Client: The target is the ABM domain-containing protein from Bacteroidota: MSFLSTIRLHASVSIKPENWDKFQQMVSKVKNIVASEEPGNVLTHETYYHENSFDCLIVEAYANENAFLEHLKKIQPLMNQYTINWNVNRMELCGLLSAETVSILKESVKEGEFIFYDKIF
The binder is a nanobody, starting from this sequence: QVQLQESGGGLVQPGGSLRLSCAASGRISRAYDMSWFRQAPGKEREFVAVAVRFLDASFYADSVQGRFTVSRDDAKNTVYLQMNSLKPEDTAVYYCAISNFGATIDQVRYWGQGTQVTVSS

In silico complex, binder last:
């Protein structure tokens, strides 16, 4: 018996203080983009910060791999335009994904940790 | 190391066309894409266009949407920017860049030397 799973992504990032306002603007714009996406595609897209710091956790969930890829297409122009000097400390990617998608995301994390978790069931 | 060789800049009248080319000296993983940026005098460098191989999609800044077309020839490791209906506001140094998928401008790995495009009557 095969099971379908959502795609989950957690990213721990550190934002330099001089880029904090730009980062918050980017988060706001991403929320607007998510609101325009196909209903049911993006299940969660939230950004949290650690009290009294510029450390953030970005929490994402998508209905399936296609929903994830469509989201990436929608945000690409925004990401290409921003100057945010941040560090991705850790990225955790979970779910049923093609090997190419996993490989591409692994290569996007230069110095931080990248961990892929396949679903047990 | 990857080196980028840009060509095709020049002086053109408003309404004219130019085609820029940028060749990379080595094989480019599908995790990286070649993109175009530009910088006008006294302004910050801004995104223009990218053809993202992983997503099989192209993306444009709003200011050039419908007038510029990015394309690539993977056999030659070359990206092109066809610029039609040029306006004086398009006057800038145009840069080819290589970056990881999803990278912001501050995460560009390699920049070309730039090629001047001047649009004036």
């Amino acid at each position: 018996m095969s099971f379908l799973s959502t795609i989950r992504l957690h990213a721990s990032v550190s934002i330099k203080p001089e880029n904090w306002d730009k980062f918050q603007q980017m988060v706001s714009k991403v929320k607007n983009i998510v609101a325009s996406e196909e209903p049911g595609n993006v299940l969660t897209h939230e950004t949290y910060y650690h009290e009294n710091s510029f450390d953030c956790l970005i929490v994402e969930a998508y209905a399936n791999e296609n929903a994830f890829l469509e989201h990436l297409k929608k945000i690409q122009p925004l990401m290409n335009q921003y100057t945010i000097n941040w560090n991705v400390n850790r990225m955790e990617l979970c779910g049923l994904l093609s090997a190419e998608t996993v490989s591409i995301l692994k290569e996007s994390v230069k110095e931080g940790e990248f961990i892929f978790y396949d679903k047990i069931f | 190391q990857v080196q980028l060789q840009e060509s095709g800049g020049g002086l053109v009248q408003p309404g004219g066309s130019l085609r820029l080319s940028c060749a990379a000296s080595g094989r480019i993983s599908r995790a990286y894409d070649m993109s175009w940026f530009r910088q006008a005098p006294g302004k910050e460098r801004e995104f223009v266009a990218v053809a993202v191989r992983f997503l099989d999609a192209s993306f444009y800044a709003d200011s050039v949407q419908g007038r510029f077309t990015v394309s690539r020839d993977d056999a030659k490791n070359t990206v092109y920017l066809q610029m039609n209906s040029l306006k004086p506001e398009d006057t800038a140094v145009y840069y080819c860049a290589i970056s990881n998928f999803g990278a912001t401008i501050d995460q560009v790995r390699y920049w070309g030397q730039g090629t001047q495009v001047t649009v004036s009557s």
Numbering runs sequentially along each chain. Where does the binder sit?

Consultant: On a target surface built from helix residues such as Leu69, Leu72, Lys73, Gln76, Met79 and Ile104, edged by loop residues such as Tyr82 and Thr83. In CDR2, the binder's Phe54 packs against Leu69, Glu100, Thr101 and Ile104, and its Phe59 against Lys73, Gln76 and Pro77. In CDR3, its Phe101 meets Leu72 and Ile104. Every structure and every binding effect discussed here is a model's computation, not a laboratory measurement.

Client: Take a mutant with three swaps: Arg30→Pro in CDR1, plus Gly102→Leu and Thr104→Ser in CDR3. Arg30 forms a salt bridge with the target's Glu100, while Gly102 and Thr104 only graze the Met79 area.

Consultant: It outperforms the starting design in silico and becomes the reference. Pro30 gives up the salt bridge, but Leu102 packs on Gln76 and Met79, and the Ser104 side chain hydrogen-bonds to the backbone of Ile84. The added apolar bulk at 102 may help, though the swaps aren't separated.

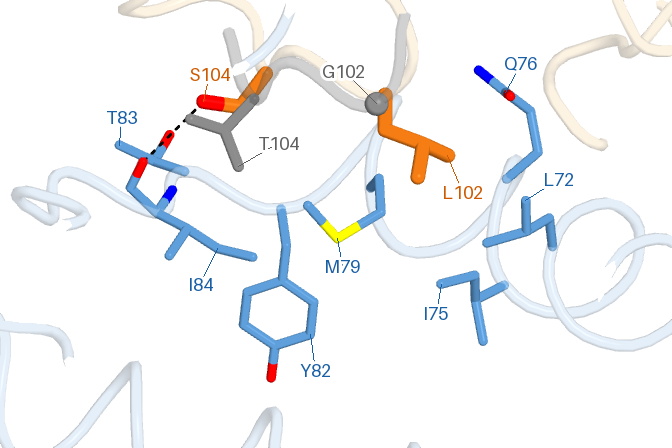
Gly102→Leu and Thr104→Ser near target residues Gln76, Met79 and Ile84, with the old side chains gray, the new ones orange and the target's residues blue. Here and below, any dashes link polar atoms that lie close in one sampled model; the description keeps to bonds found in a majority of the models.

Client: Next, Ala103→Trp in CDR3. Ala103 lightly touches Met79.

Consultant: No real change is predicted, so the reference stays. Trp103 reaches Trp86 and Val88 and hydrogen-bonds to the backbone of Ser108. Meanwhile Leu102 loses its packing on Gln76, so gains and losses may offset each other.

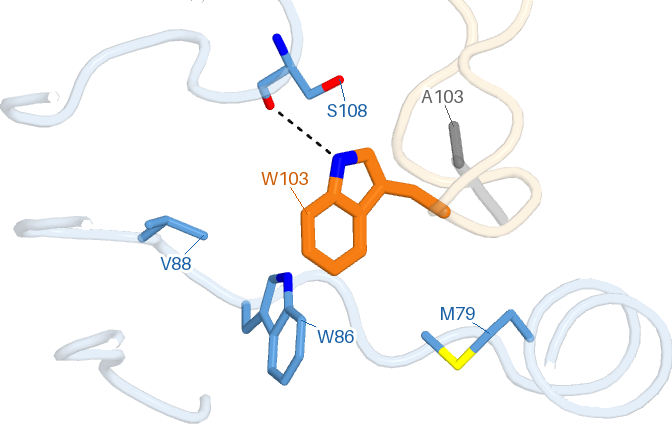
Ala103→Trp near target residues Met79, Trp86, Val88 and Ser108.

Client: What about Leu55→Val in CDR2 with Leu102→Tyr and Ser104→Thr in CDR3? Leu55 packs on Leu72 and Lys73, Leu102 on Gln76 and Met79, and Ser104 bonds to the Ile84 backbone.

Consultant: This mutant scores below the reference, which stands. Val55 keeps only Lys73, Tyr102 keeps Met79 and gains a backbone hydrogen bond to Asn80, and Thr104 trades its hydrogen bond for packing on Met79. Smaller Val probably covers less apolar surface, but no single swap can be blamed.

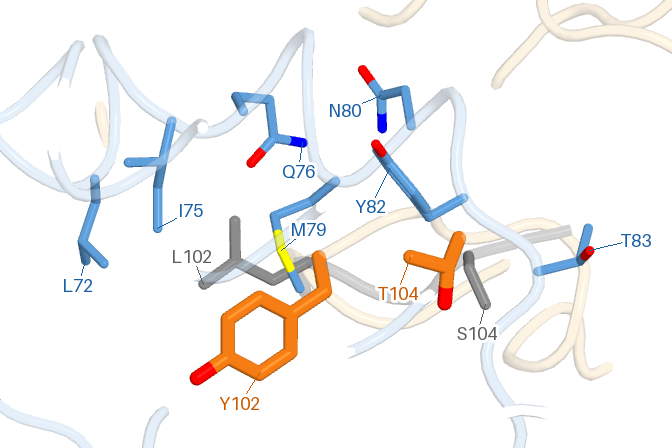
Leu102→Tyr and Ser104→Thr near target residues Gln76, Met79 and Asn80.

Client: Now Ala31→Tyr in CDR1, Phe59→Asp in CDR2 and Leu102→Val in CDR3. Ala31 packs on Glu107, Phe59 on Lys73, Gln76 and Pro77, and Leu102 on Gln76 and Met79.

Consultant: A large predicted loss; the reference is kept. The model doesn't settle on a trustworthy binding arrangement, so the new contacts can't be read. Replacing a broad aromatic ring with a small charged group at 59 is a plausible contributor, but not an isolated one.

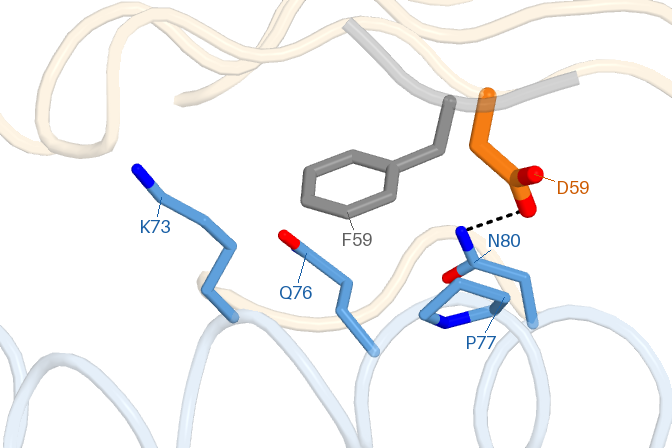
Phe59→Asp near target residues Lys73, Gln76 and Pro77.

Client: Consider Ser99→Glu with Ser104→Thr, both in CDR3. Ser99 has no steady target contact; Ser104 holds the Ile84 backbone.

Consultant: The mutant scores level with the reference, which remains. Glu99 just reaches Asn80, and Thr104 packs on Met79 and Tyr82 instead of hydrogen-bonding. New backbone hydrogen bonds from Ala103 to Asn80 and between Ile105 and Tyr82 may compensate for what is lost.

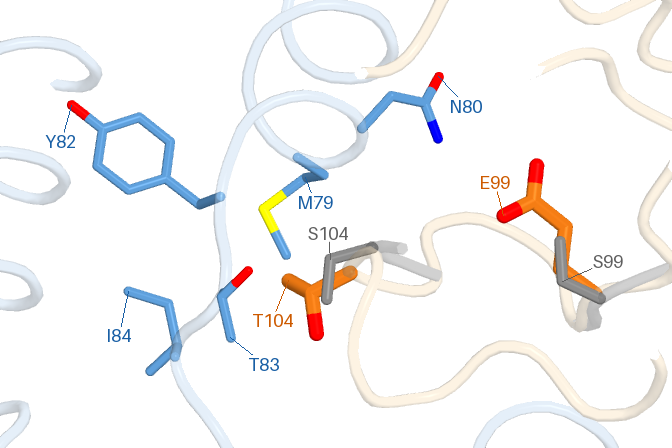
Ser99→Glu and Ser104→Thr near target residues Met79, Asn80 and Tyr82.

Client: And Ile105→Arg in CDR3, where Ile105 lightly touches Thr83?

Consultant: Its predicted affinity is essentially unchanged, and the reference carries on. Arg105 touches Thr83 just as lightly. With so little contact either way, the switch from apolar to charged probably matters little here.

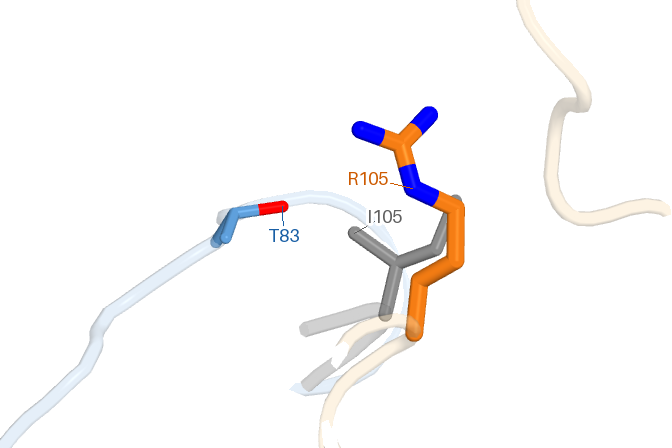
Ile105→Arg near target residue Thr83.

Client: Phe101→Ile, also in CDR3, alters a residue packed on Leu72 and Ile104.

Consultant: It comes out on a par with the reference, which isn't replaced. Ile101 keeps Ile104, loses Leu72 and gains a backbone hydrogen bond to Gln76. Ile is still apolar, which may be enough for this spot.

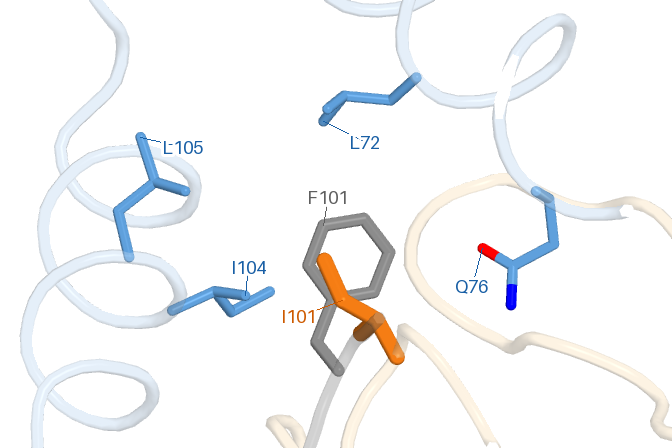
Phe101→Ile near target residues Leu72, Gln76 and Ile104.

Client: Then Ala31→His in CDR1 with Val50→His in CDR2. Ala31 packs on Glu107; Val50 grazes Gln76 and Asn80.

Consultant: Neither gain nor loss is predicted, so the reference holds. His31 spreads over Ser103, Ile104 and Glu107, while His50 still only brushes Gln76. Elsewhere, Phe59 loses Pro77 and the Asn100 side chain loses its bond to the Glu107 backbone, which may cancel the benefit.

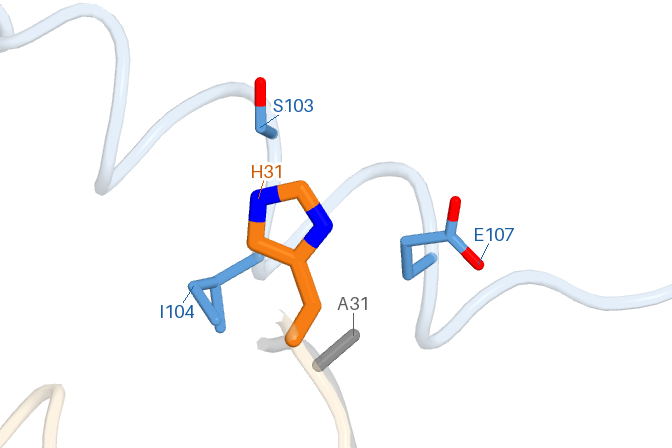
Ala31→His near target residues Ser103, Ile104 and Glu107.

Client: Tyr32→Glu, in CDR1, changes a residue with no steady target contact. Does it register at all?

Consultant: Yes: it is expected to enhance affinity, and this mutant becomes the reference. Yet Glu32 has no steady target contact either. Phe101 gains a backbone hydrogen bond to Gln76, while Val52 loses its packing there and Asn100 its bond to the Glu107 backbone. These contacts don't explain the gain.

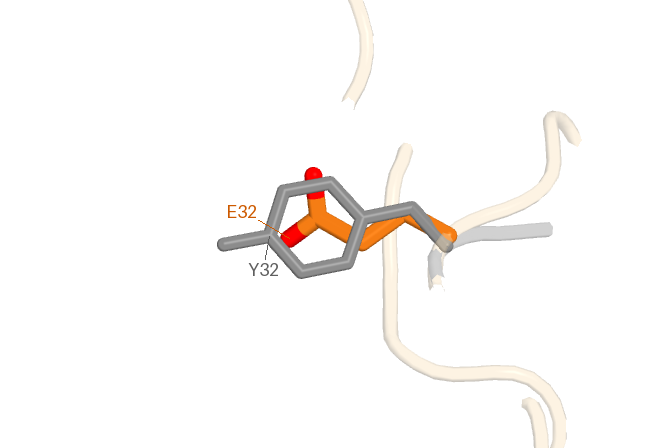
Tyr32→Glu on the binder, with no target residue close enough to be drawn.

Client: With Glu32 in place, take Ser99→Leu and Asn100→Pro in CDR3. Neither old residue now has a steady target contact.

Consultant: The pair is predicted to stabilize the complex further, and it becomes the reference. Leu99 lightly touches Asn80; Pro100 touches nothing steadily. Nearby, Ala61 now packs on Gln81, and the backbones of Asp62 and Ala103 hydrogen-bond to Gln81 and Asn80. The effect may therefore be mostly indirect, and the two swaps can't be ranked.

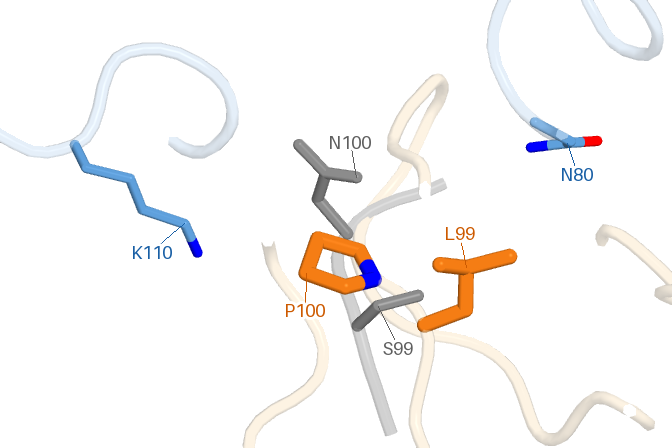
Ser99→Leu and Asn100→Pro near target residues Asn80 and Lys110.

Client: Leu102→Gly, alone, tests a side chain that packs on Ile75, Gln76 and Met79.

Consultant: It underperforms in silico, and the reference keeps Leu102. Gly102 only grazes Met79, and the contacts of Ala61, Asp62 and Ala103 with Gln81 and Asn80 vanish too. Glycine has no side chain to fill the space, a likely reason for the loss.

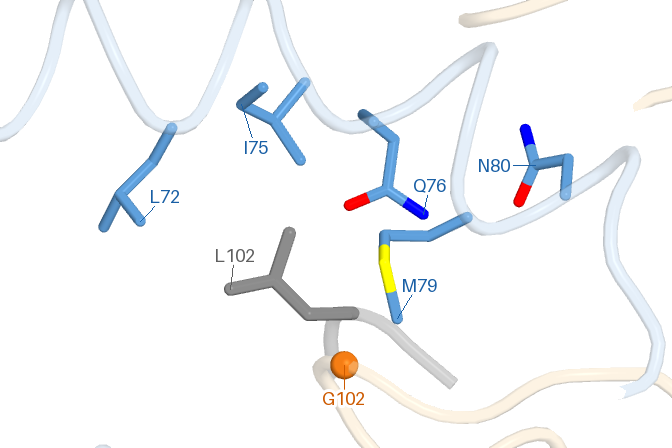
Leu102→Gly near target residues Ile75, Gln76 and Met79.

Client: Three CDR3 swaps together: Leu99→Ser, Ala103→Ser and Gln107→Asn. Leu99 brushes Asn80, Ala103 bonds to Asn80 through its backbone, and Gln107 brushes Lys110.

Consultant: This mutant is predicted to bind less well than the reference, which stays. Ser99 and Asn107 have no steady contact, and Ser103 only skims Met79 and Asn80. Losing apolar bulk at 99 may contribute, but the swaps come as a set.

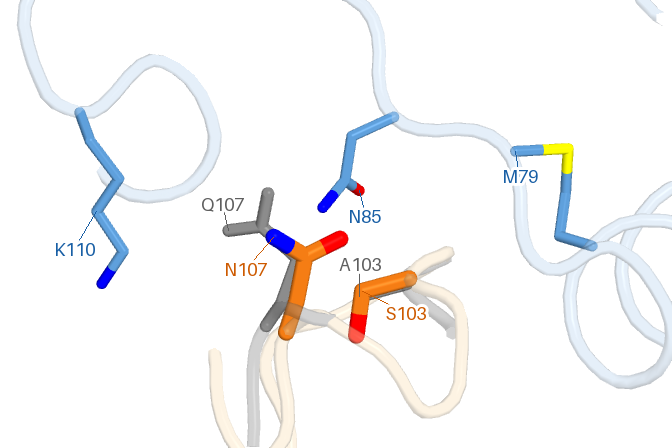
Ala103→Ser and Gln107→Asn near target residues Met79 and Lys110.

Client: Asp106→Glu in CDR3 keeps the negative charge. Asp106 packs on Thr83.

Consultant: Its score matches the reference, so nothing is carried forward. Glu106 still packs on Thr83, though Ala61 loses Gln81. The shared charge and similar contact probably make the two interchangeable.

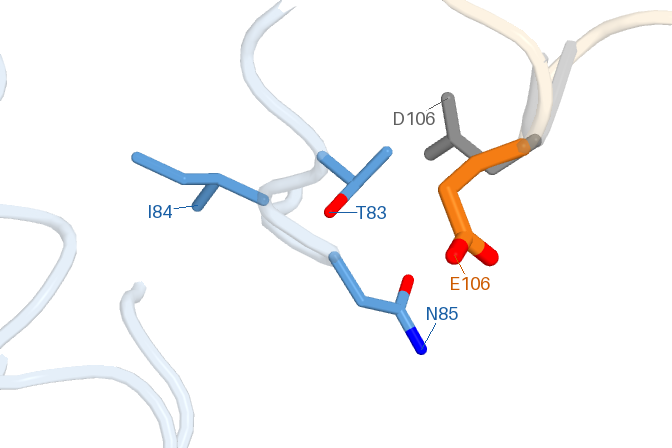
Asp106→Glu near target residues Thr83 and Ile84.

Client: Next, Ser29→Leu in CDR1, Phe59→Asp in CDR2 and Phe101→Tyr in CDR3. Ser29 hydrogen-bonds to Glu107, Phe59 packs on Lys73, Gln76 and Pro77, and Phe101 on Leu72 and Ile104.

Consultant: It is predicted to destabilize the complex strongly, and the reference is retained. Leu29 makes no steady contact, Asp59 keeps only Pro77, and Tyr101 still packs on Leu72 and Ile104. The lost hydrogen bond and lost aromatic packing are both candidate causes.

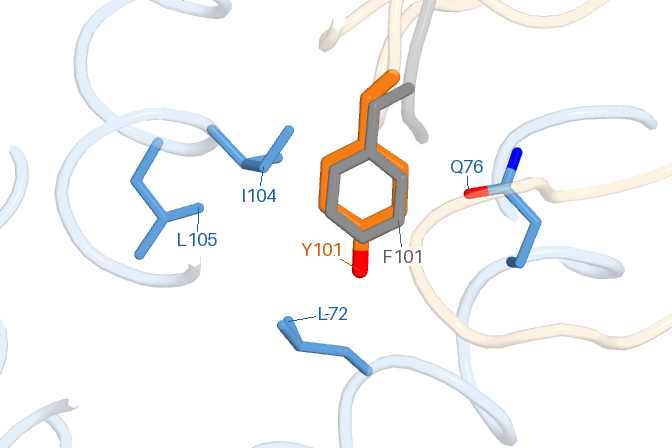
Phe101→Tyr near target residues Leu72 and Ile104.

Client: Ser29→Ala in CDR1 comes with Phe54→Tyr and Phe59→Gly in CDR2. Ser29 bonds to Glu107, Phe54 packs on Leu69, Glu100, Thr101 and Ile104, and Phe59 on Lys73, Gln76 and Pro77.

Consultant: A predicted loss again, leaving the reference in place. Tyr54 keeps its packing and adds a hydrogen bond to Thr101, but Ala29 has no steady contact and Gly59 barely meets Pro77. The missing bulk at 59 may outweigh the new bond, though the swaps aren't separated.

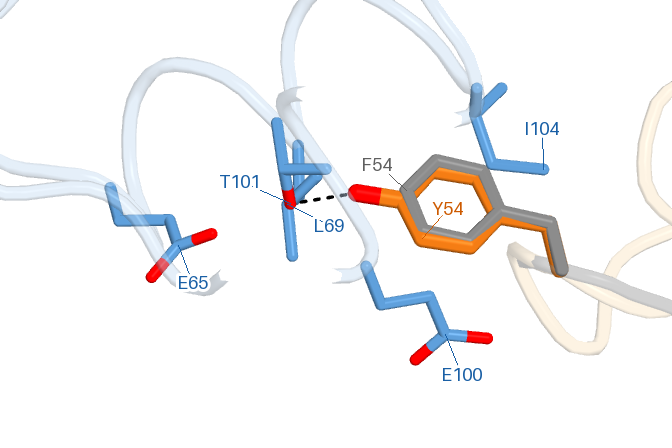
Phe54→Tyr near target residues Leu69, Glu100, Thr101 and Ile104.

Client: And Leu99→Gly, Phe101→Val and Ser104→Ile, all in CDR3? Leu99 brushes Asn80, Phe101 packs on Leu72 and Ile104, and Ser104 packs on Asn80.

Consultant: It scores far below the reference, which is unchanged. The modelled binder shifts on the target: Gly99 has no steady contact, Val101 has only a backbone hydrogen bond to Gln76, and Ile104 packs on Met91. Reduced side-chain bulk at 99 and 101 may weaken the original fit, but the causes remain entangled.

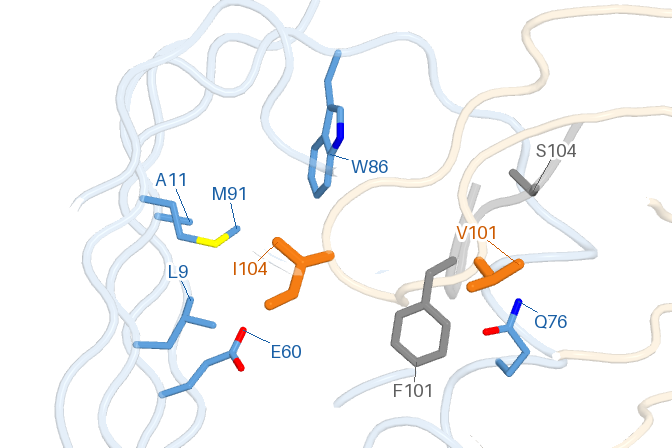
Phe101→Val and Ser104→Ile near target residues Gln76, Trp86 and Met91, with the old binder laid onto the new pose.

Client: Which design is best overall, then?

Consultant: The reference that gained Leu99 and Pro100. It also carries Pro30, Glu32, Leu102 and Ser104, and is predicted to be far better than the starting design. Its sequence: QVQLQESGGGLVQPGGSLRLSCAASGRISPAEDMSWFRQAPGKEREFVAVAVRFLDASFYADSVQGRFTVSRDDAKNTVYLQMNSLKPEDTAVYYCAILPFLASIDQVRYWGQGTQVTVSS

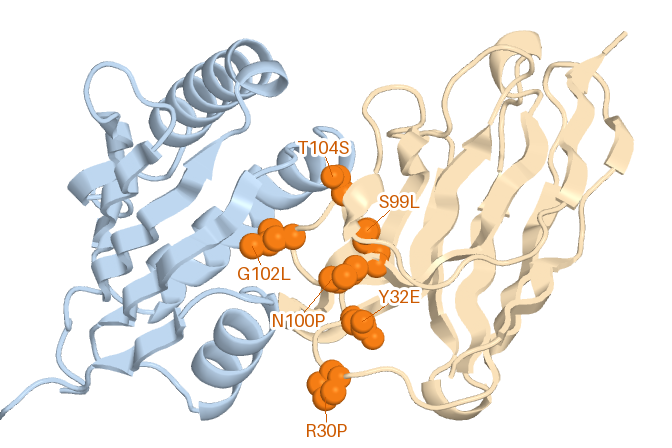
The whole final complex, with the target pale blue, the binder pale orange and the side chains that differ from the start shown as orange spheres.

Client: So what does this target want from a binder?

Consultant: The predictions favor an apolar CDR3 contact at 102, where Leu covers Ile75, Gln76 and Met79. This is the clearest lesson, since returning to Gly alone costs predicted affinity. Tyr and Val there appear only in weaker mutants with other swaps.

In CDR2, they favor keeping Phe59 over Lys73, Gln76 and Pro77: every mutant with Asp or Gly there scores lower, though never as a lone swap. Phe54 and Leu55 supply further apolar packing, but their own weight is untested. At 101, an apolar residue suits Leu72 and Ile104, and Ile does as well as Phe; Tyr and Val appear only in much weaker combinations.

Ser29 is worth keeping for its hydrogen bond to Glu107, with the same caution about combined swaps. Glu32 helps without touching the target, and Leu99 with Pro100 helps as a pair. Positions 105 and 106 tolerate the single swaps seen here, as does 103 with Trp.

Avoid stripping bulk from 102 or putting a charge at 59. And don't judge a swap by one contact: Val52's packing on Gln76 disappears in a stronger mutant and returns in weaker ones.